# Minibinder design against a DUF2442 domain-containing protein

The target is a DUF2442 domain-containing protein from Chloroflexota.

Target sequence: MAINPLERIALLRDLAGAIIVEIELLPTLNLQLLRLRVDFVNGDKLHIRESWEEDVISRYAYYWLDSAEQLRVGWDNAPHHSHLLTYPHHKHVEAQTNIEESHETTLESVLLIIRERVEERHE

Starting binder sequence: MRKRKFSEFSEEEKQKFFSEIDERIFEVFTERGNVALAERMADIFFRAFEKRFEDTEDAEDIFEIFFDNKFDEFLNPGEIRRFEDLIRSYFQ

The predicted pose of the binder on its target:
């Protein structure tokens, strides 16, 4: 069962289209991996990696960077932080070494956070 | 007992191989705190591999892709060994 990138791209446009300048689908030989890069109007970027097993996402990484490619927040579920109450879900805030519990575990929830922040700065 | 060639991998084995290589690239470079580099190196590897797909037979062909694209300039010896061990495990 192959990933349909058009569904994920449609989600991006539906939730955050007003703040998106470009969406790029990145190449991979791994048929279970979806890689996207989103460029926002304020120069921020979101790197999206999703590994799909059948019709569910088994692994994800959503990394939000500023225009200088410095980390704002990186959400992922890599199973390296077993002490967290939200394990395996966690986020890296402002630095890869600053690990926090994460209750945002979907692309939808991540996009809403980014959209709110980008729209606040336009106000 | 002879070593396997990449052409002898099942489609499932090829996909698992690609998945593990991609995961290892992402892990190694994000451990350094550089997500943008991690994405760039993954892109470089898979584009290079795609161009050389039909000429890839053994683990050494894959190492050649790594070295031709300067991966060793970004990696310490332990990180290089992690890639080598992973790759060789598929060709045994």
């Amino acid at each position: 069962m192959a990933i349909n990138p058009l569904e994920r791209i449609a989600l991006l446009r539906d939730l955050a289209g007003a703040i998106i300048v470009e969406i790029e689908l990145l190449p991979t030989l791994n048929l279970q991996l979806l890689r996207l890069r989103v460029d926002f109007v304020n120069g921020d970027k979101l790197h999206i990696r999703e590994s799909w097993e059948e019709d569910v996402i088994s692994r994800y990484a959503y990394y939000w960077l500023d225009s200088a490619e410095q980390l704002r927040v990186g959400w992922d579920n890599a199973p390296h932080h077993s002490h967290l109450l939200t394990y395996p879900h966690h986020k890296h805030v402002e630095a890869q070494t600053n690990i926090e519990e994460s209750h945002e575990t979907t692309l939808e929830s991540v996009l809403l956070i980014i959209r709110e922040r980008v729209e606040e700065r336009h106000e | 007992m002879r070593k396997r060639k990449f052409s002898e991998f099942s489609e499932e084995e090829k996909q698992k191989f690609f998945s593990e290589i991609d995961e290892r690239i992402f892990e190694v470079f994000t451990e350094r705190g550089n997500v943008a580099l991690a994405e760039r190196m993954a892109d470089i590897f898979f584009r290079a591999f795609e161009k050389r797909f039909e000429d890839t037979e053994d683990a050494e062909d894959i190492f050649e892709i790594f070295f031709d694209n300067k991966f060793d300039e970004f990696l310490n010896p332990g990180e290089i060994r992690r890639f080598e061990d992973l790759i060789r495990s598929y060709f045994q």

All structures and effects on binding described here were computed, and none has been tested by experiment.

## 1. Positions 15 and 42

Changing binder glutamine 15 to leucine and alanine 42 to valine left predicted affinity about the same. Leu15, in helix 1, settled against the target's Asn30, which the glutamine had only grazed. Val42, in helix 2, did likewise against target Arg35. Binder Asp22 lost contact with target Leu33, and the added packing brought no net benefit. The starting sequence remained the best design so far.

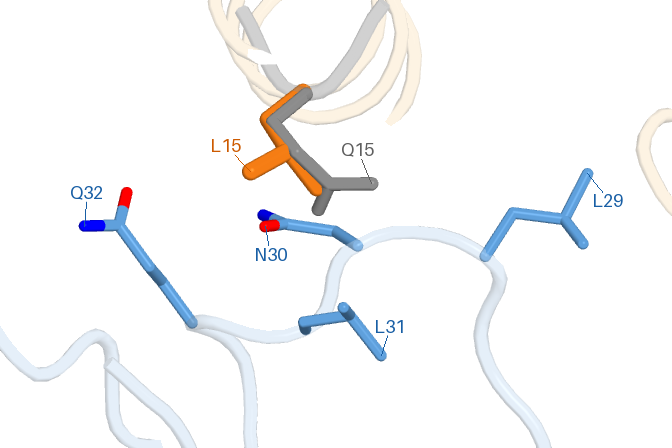
Glutamine 15 to leucine near target Leu29, Asn30, Leu31 and Gln32, with the old side chain gray, the new one orange and target residues blue. In every panel, a dashed line is a polar contact in that particular model; the text goes by what most predictions agree on, which may be fewer bonds.

## 2. Positions 23 and 46

With binder glutamate 23 changed to valine and phenylalanine 46 to methionine, predicted affinity fell. Glu23 had formed a salt bridge with target Arg59, and Phe46 had rested on Leu29 in a target loop. Valine cannot pair with a charge, and methionine lacks a flat ring, so either swap could have been responsible. The variant could not be placed reliably on the target.

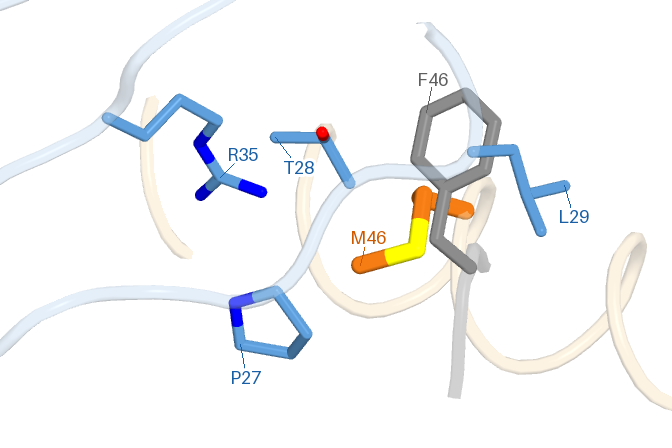
Phenylalanine 46 to methionine, with target Pro27, Thr28, Leu29 and Arg35.

## 3. Positions 18 and 39

Binder phenylalanine 18 to histidine and glutamate 39 to tyrosine together lowered predicted affinity sharply. Glu39 had bridged Arg35 and Arg49 on the target's strands and lain against its His47, a basic patch where a bulky, neutral ring would plausibly fit poorly. Histidine also made position 18 more polar where it had met target Leu29 and Asn30. No dependable model of the complex emerged to separate these effects.

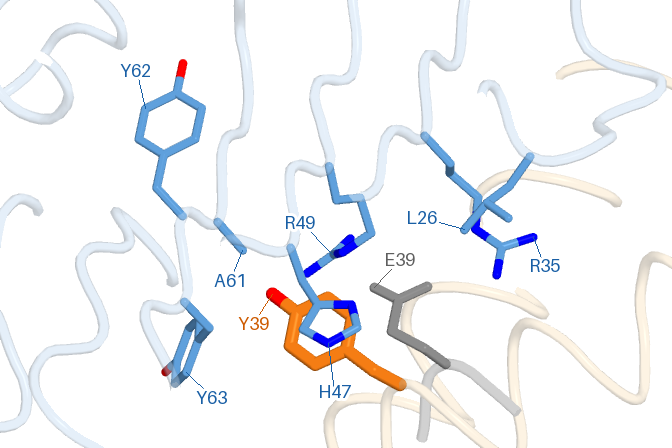
Glutamate 39 to tyrosine among target Arg35, His47, Arg49 and Tyr63.

## 4. Positions 15 and 39

Predicted affinity also fell steeply for binder glutamine 15 to phenylalanine with glutamate 39 to arginine. The bound arrangement was uncertain, but replacing an acid between two target arginines with another arginine would be expected to turn attraction into repulsion. Gln15 had made only glancing contacts, although a large ring there may have added to the loss.

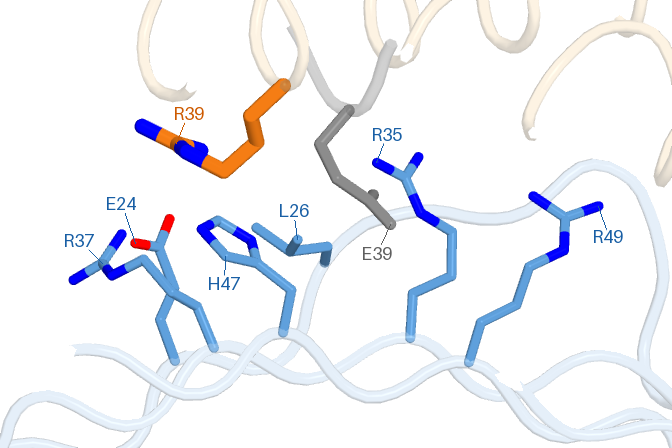
Glutamate 39 to arginine beside target Arg35, Arg37, His47 and Arg49.

## 5. Positions 35 and 39

Binder valine 35 to leucine, paired with glutamate 39 to tyrosine, caused another large fall in predicted affinity. Val35 had sat against target Tyr63, and the new contacts could not be determined. All three variants without an acid at position 39 had now fared badly, each with a different second swap, which pointed to the lost charge pairing as a shared cause.

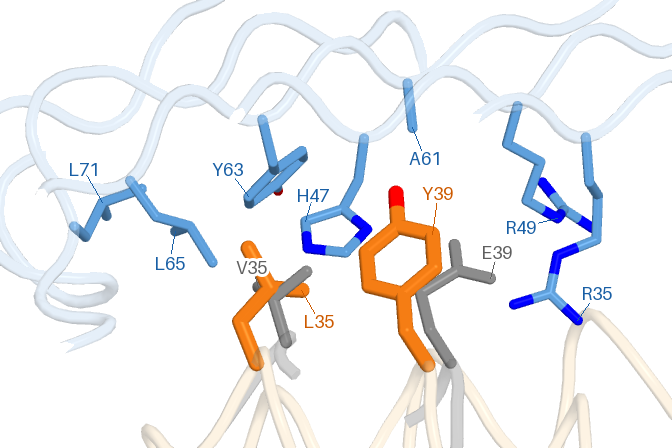
Glutamate 39 to tyrosine and valine 35 to leucine, with target Arg35, His47, Arg49, Tyr63 and Leu65.

## 6. Positions 42 and 70

Changing binder alanine 42 to asparagine and lysine 70 to arginine made little difference to predicted affinity. Like the alanine, Asn42 only brushed target Arg35 and Arg49. Position 70, in a binder loop, had no lasting contact with the target in either form.

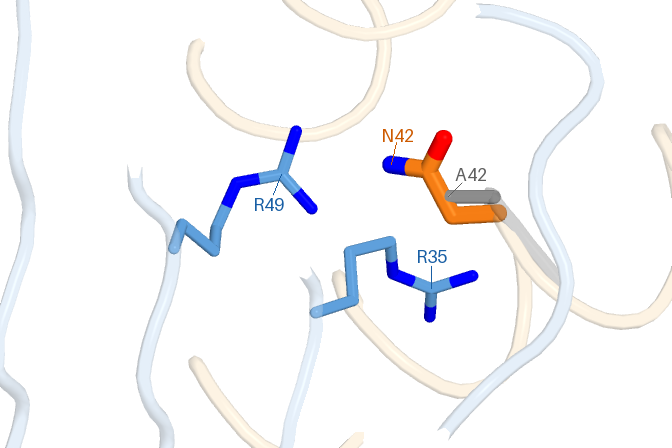
Alanine 42 to asparagine near target Arg35 and Arg49.

## 7. Positions 40 and 47

Predicted affinity dropped when binder arginine 40 went to leucine and arginine 47 to leucine. Arg40 had lightly touched target Glu69, and Arg47 had leaned on target Pro27. Losing a positive charge near Glu69 may have mattered, but these modest contacts did not clearly explain the fall, and the variant had no reliable binding position.

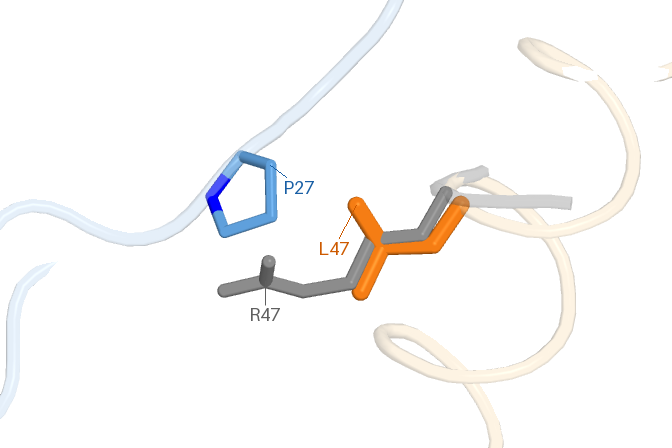
Arginine 47 to leucine beside target Pro27.

## 8. Positions 22 and 23

Binder aspartate 22 to serine and glutamate 23 to glutamine brought a large fall in predicted affinity. These helix 1 acids had formed salt bridges with target Arg49 and Arg59, respectively, and Asp22 had also touched target Leu33. No trustworthy complex was obtained. Both replacements can form hydrogen bonds but carry no charge, suggesting that polarity alone was not enough opposite these arginines.

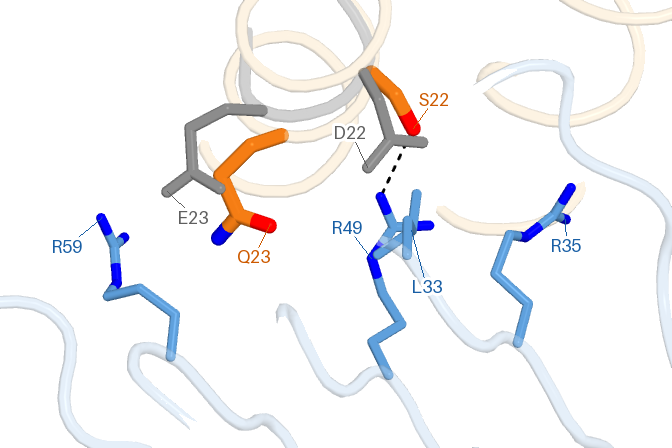
Aspartate 22 to serine and glutamate 23 to glutamine, with target Leu33, Arg35, Arg49 and Arg59.

## 9. Positions 18 and 47

The variant combining binder phenylalanine 18 to histidine with arginine 47 to glutamate had lower predicted affinity. Its placement was unresolved, but both swaps altered residues that had touched the target loop running from Pro27 to Asn30. His18 had now appeared in two weaker predictions, consistent with target Leu29 preferring a less polar neighbor.

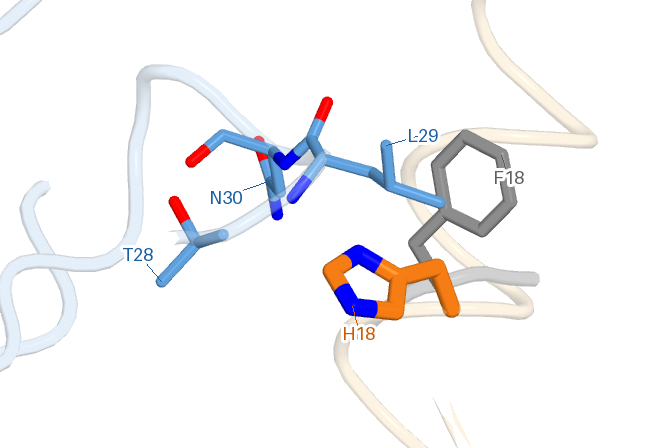
Phenylalanine 18 to histidine beside target Thr28, Leu29 and Asn30.

## 10. Positions 42 and 46

Predicted affinity held level with binder alanine 42 to asparagine and phenylalanine 46 to tyrosine. Tyr46 covered target Pro27, Thr28 and Leu29, whereas phenylalanine had reached only Leu29. Binder Glu50 lost its own contact with Leu29, and Asn42 stayed marginal. Wider coverage of the loop was not enough in this combination.

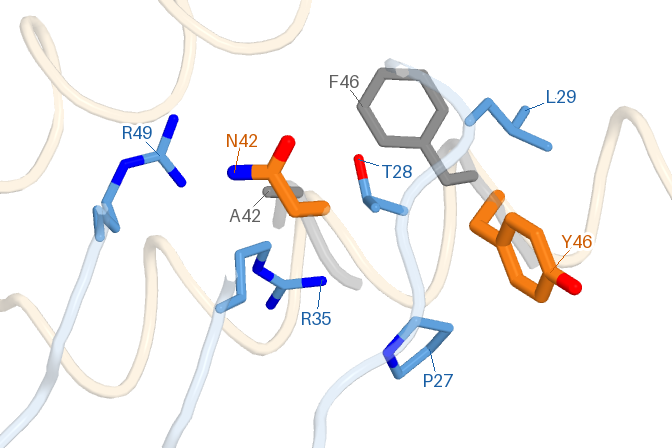
Phenylalanine 46 to tyrosine and alanine 42 to asparagine, with target Pro27, Thr28, Leu29, Arg35 and Arg49.

## 11. Positions 39 and 47

Binder glutamate 39 to aspartate and arginine 47 to glutamate left predicted affinity essentially unchanged. The shorter acid kept the salt bridge and backbone hydrogen bond to target Arg35, gave up the bridge to Arg49 and gained a hydrogen bond to His47. Binder Asp43 also paired with Arg35, while binder Glu47 and Phe49 lost their contacts with the target loop. Because Glu47 was tolerated here, His18 became the likelier cause of the fall in variant 9.

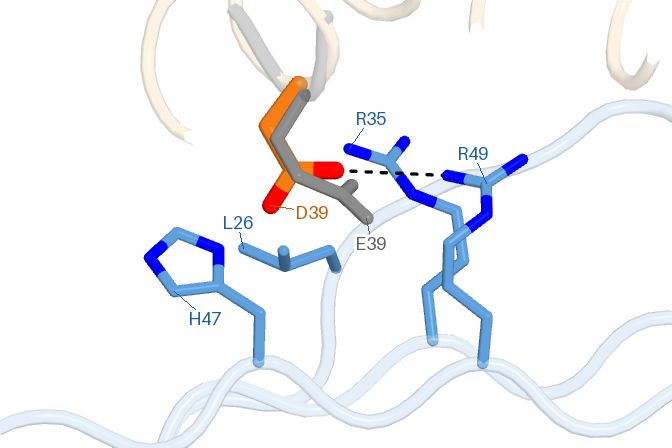
Glutamate 39 to aspartate, with target Leu26, Arg35, His47 and Arg49.

## 12. Positions 19 and 42

Changing binder serine 19 to aspartate and alanine 42 to asparagine reduced predicted affinity. Asn42 had been tolerated twice, so suspicion fell on Asp19. Serine had just reached target Asn30, and a larger, charged group may have been hard to accommodate there, though no model was firm enough to show this.

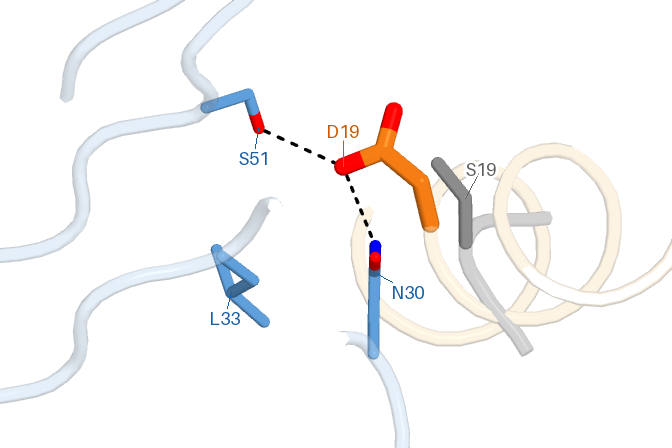
Serine 19 to aspartate near target Asn30, Leu33 and Ser51.

## 13. Positions 18 and 46

Binder phenylalanine 18 to tryptophan and phenylalanine 46 to tryptophan produced no clear shift in predicted affinity. Trp18 kept the contacts with target Leu29 and Asn30, Trp46 extended from Leu29 to Pro27, Thr28 and Arg35, and binder Phe53 joined in against Leu29. The loop apparently had room for larger rings without rewarding them.

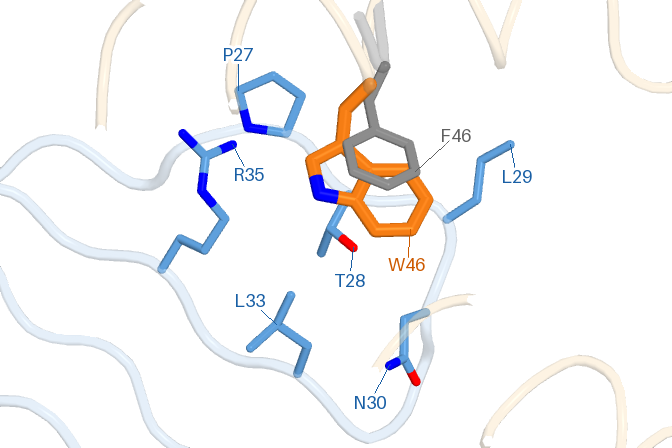
Phenylalanine 46 to tryptophan, with target Pro27, Thr28, Leu29 and Arg35.

## 14. Positions 26 and 27

Predicted affinity stayed much the same after binder phenylalanine 26 went to methionine and glutamate 27 to aspartate. Met26 still lay against target Arg49 but lost the ring's contacts with Ala61 and Tyr63. Either acid at position 27 only skimmed target His80. A new salt bridge between binder Arg47 and target Glu24 may have offset the lost packing.

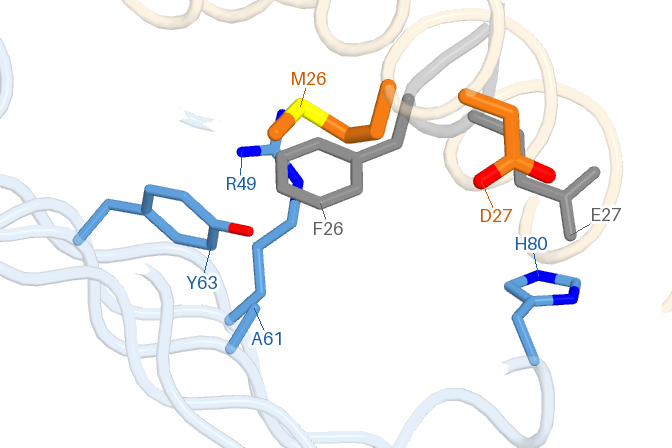
Phenylalanine 26 to methionine and glutamate 27 to aspartate, with target Arg49, Ala61, Tyr63 and His80.

## 15. Positions 15 and 17

Binder glutamine 15 to glutamate with phenylalanine 17 to leucine had no appreciable effect on predicted affinity. Glu15 turned a loose approach to target Asn30 into packing and a backbone hydrogen bond, and binder Arg40 gained a salt bridge to target Glu69. Position 17 had no steady target contact before or after. The best design so far was still the starting one.

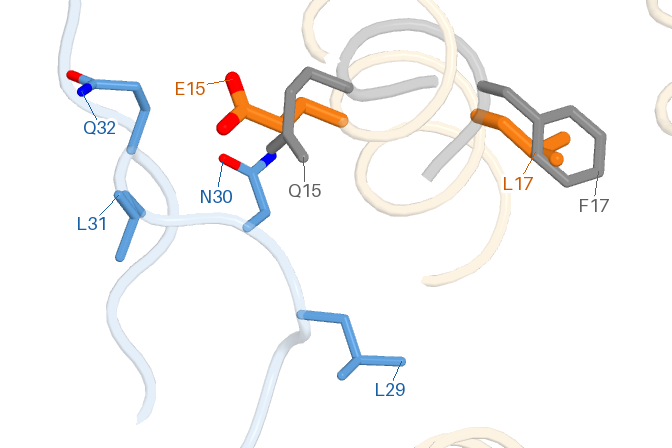
Glutamine 15 to glutamate and phenylalanine 17 to leucine, with target Leu29, Asn30, Leu31 and Gln32.

## 16. Positions 46 and 50

With binder phenylalanine 46 changed to tyrosine and glutamate 50 to asparagine, predicted affinity rose. Tyr46 again spread over target Pro27, Thr28 and Leu29, and Asn50 preserved the Leu29 contact that Glu50 had lost in variant 10. Binder Phe18 and Ser19 gained packing on the same loop, while a few contacts elsewhere lapsed, including binder Arg47 with target Pro27.

Tyr46 had brought no gain earlier, so a neutral residue beside the hydrophobic Leu29 may have helped, alone or together with the tyrosine. Both swaps were carried forward as the best design so far.

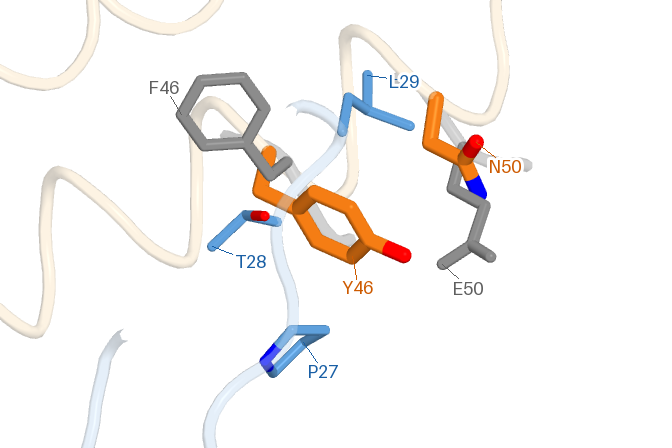
Phenylalanine 46 to tyrosine and glutamate 50 to asparagine, with target Pro27, Thr28 and Leu29.

## 17. Positions 42 and 43

Adding binder alanine 42 to valine and aspartate 43 to asparagine raised predicted affinity over variant 16. Both original residues had made only faint contact with target Arg35. Val42 now pressed against it, while Asn43 hydrogen-bonded to it and rested on target Pro27. Contacts in helix 1 also shifted, with Gln15 engaging the target's Leu29 backbone and Leu31 as Ser19 lost a hydrogen bond to Asn30.

A closer fit around Arg35 plausibly outweighed the lost negative charge. Val42 had given no gain in variant 1, but neither swap was tested alone. Both were kept in the best design so far.

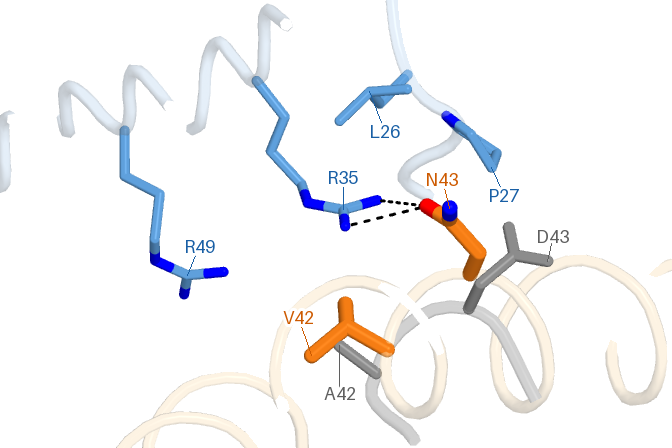
Aspartate 43 to asparagine and alanine 42 to valine, with target Leu26, Pro27, Arg35 and Arg49.

## 18. Positions 39 and 67

Binder glutamate 39 to aspartate and phenylalanine 67 to lysine lifted predicted affinity above that of variant 17, and both were retained. Asp39 again held target Arg35, trading the contacts with Arg49 for a hydrogen bond to His47. Binder Val35 also came to rest on His47. Position 67, in helix 3, had no persistent target contact in either form.

The same aspartate had brought no gain in variant 11. It may have suited the remodeled helix 2 better, or Lys67 may have acted indirectly, and the contacts did not settle which.

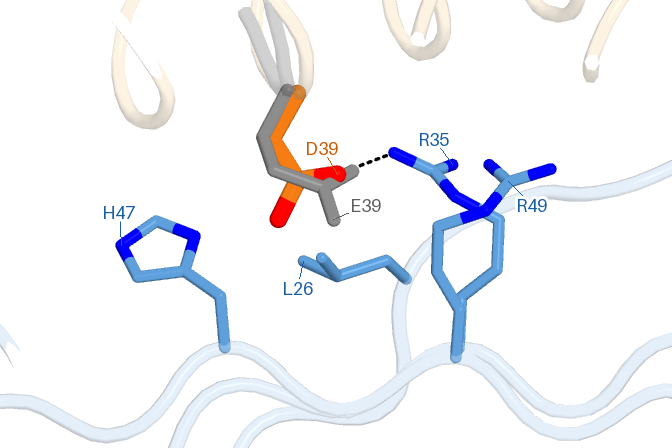
Glutamate 39 to aspartate among target Leu26, Arg35, His47 and Arg49.

## The final design

Variant 18 was the best overall, with predicted affinity far above the start and a confidently modeled interface. It carried Asp39, Val42, Asn43, Tyr46, Asn50 and Lys67.

Final binder sequence: MRKRKFSEFSEEEKQKFFSEIDERIFEVFTERGNVALADRMVNIFYRAFNKRFEDTEDAEDIFEIFKDNKFDEFLNPGEIRRFEDLIRSYFQ

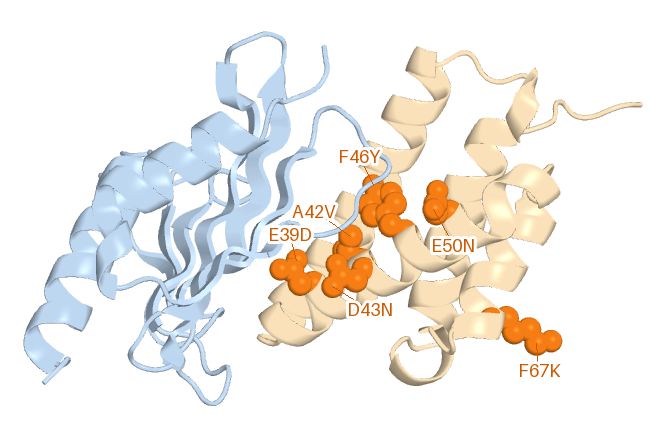
The final complex, with the target pale blue, the binder pale orange and side chains that differ from the start as orange spheres.

## What the target wants from a binder

The predictions favored acids facing the target's arginines. In the final model, binder Asp39 paired with Arg35, Asp22 with Arg49, and Glu23 and Glu27 with Arg59. Either acid served at position 39, whereas variants with tyrosine or arginine there, or with both 22 and 23 neutralized, lost heavily. Extra negative charge was not always helpful, since the favored design had neutral asparagines at 43 and 50, with Val42 and Asn43 fitted against target Arg35.

Around target Pro27 to Asn30, the predictions favored large aromatic side chains at binder positions 18 and 46. The final design used Phe18 and Tyr46, supported by Phe49, and tryptophans offered no advantage. Binder Phe26 and Val35 supplied nonpolar packing near target Tyr63, although methionine was tolerated at 26. Binder Arg40 paired with target Glu69, and position 15 accepted several side chains.

The predictions also argued against histidine at binder position 18 and aspartate at 19 and, less clearly, against valine at 23 with methionine at 46, or leucines at both 40 and 47. Every variant carried two swaps, so these preferences for individual positions remain inferences.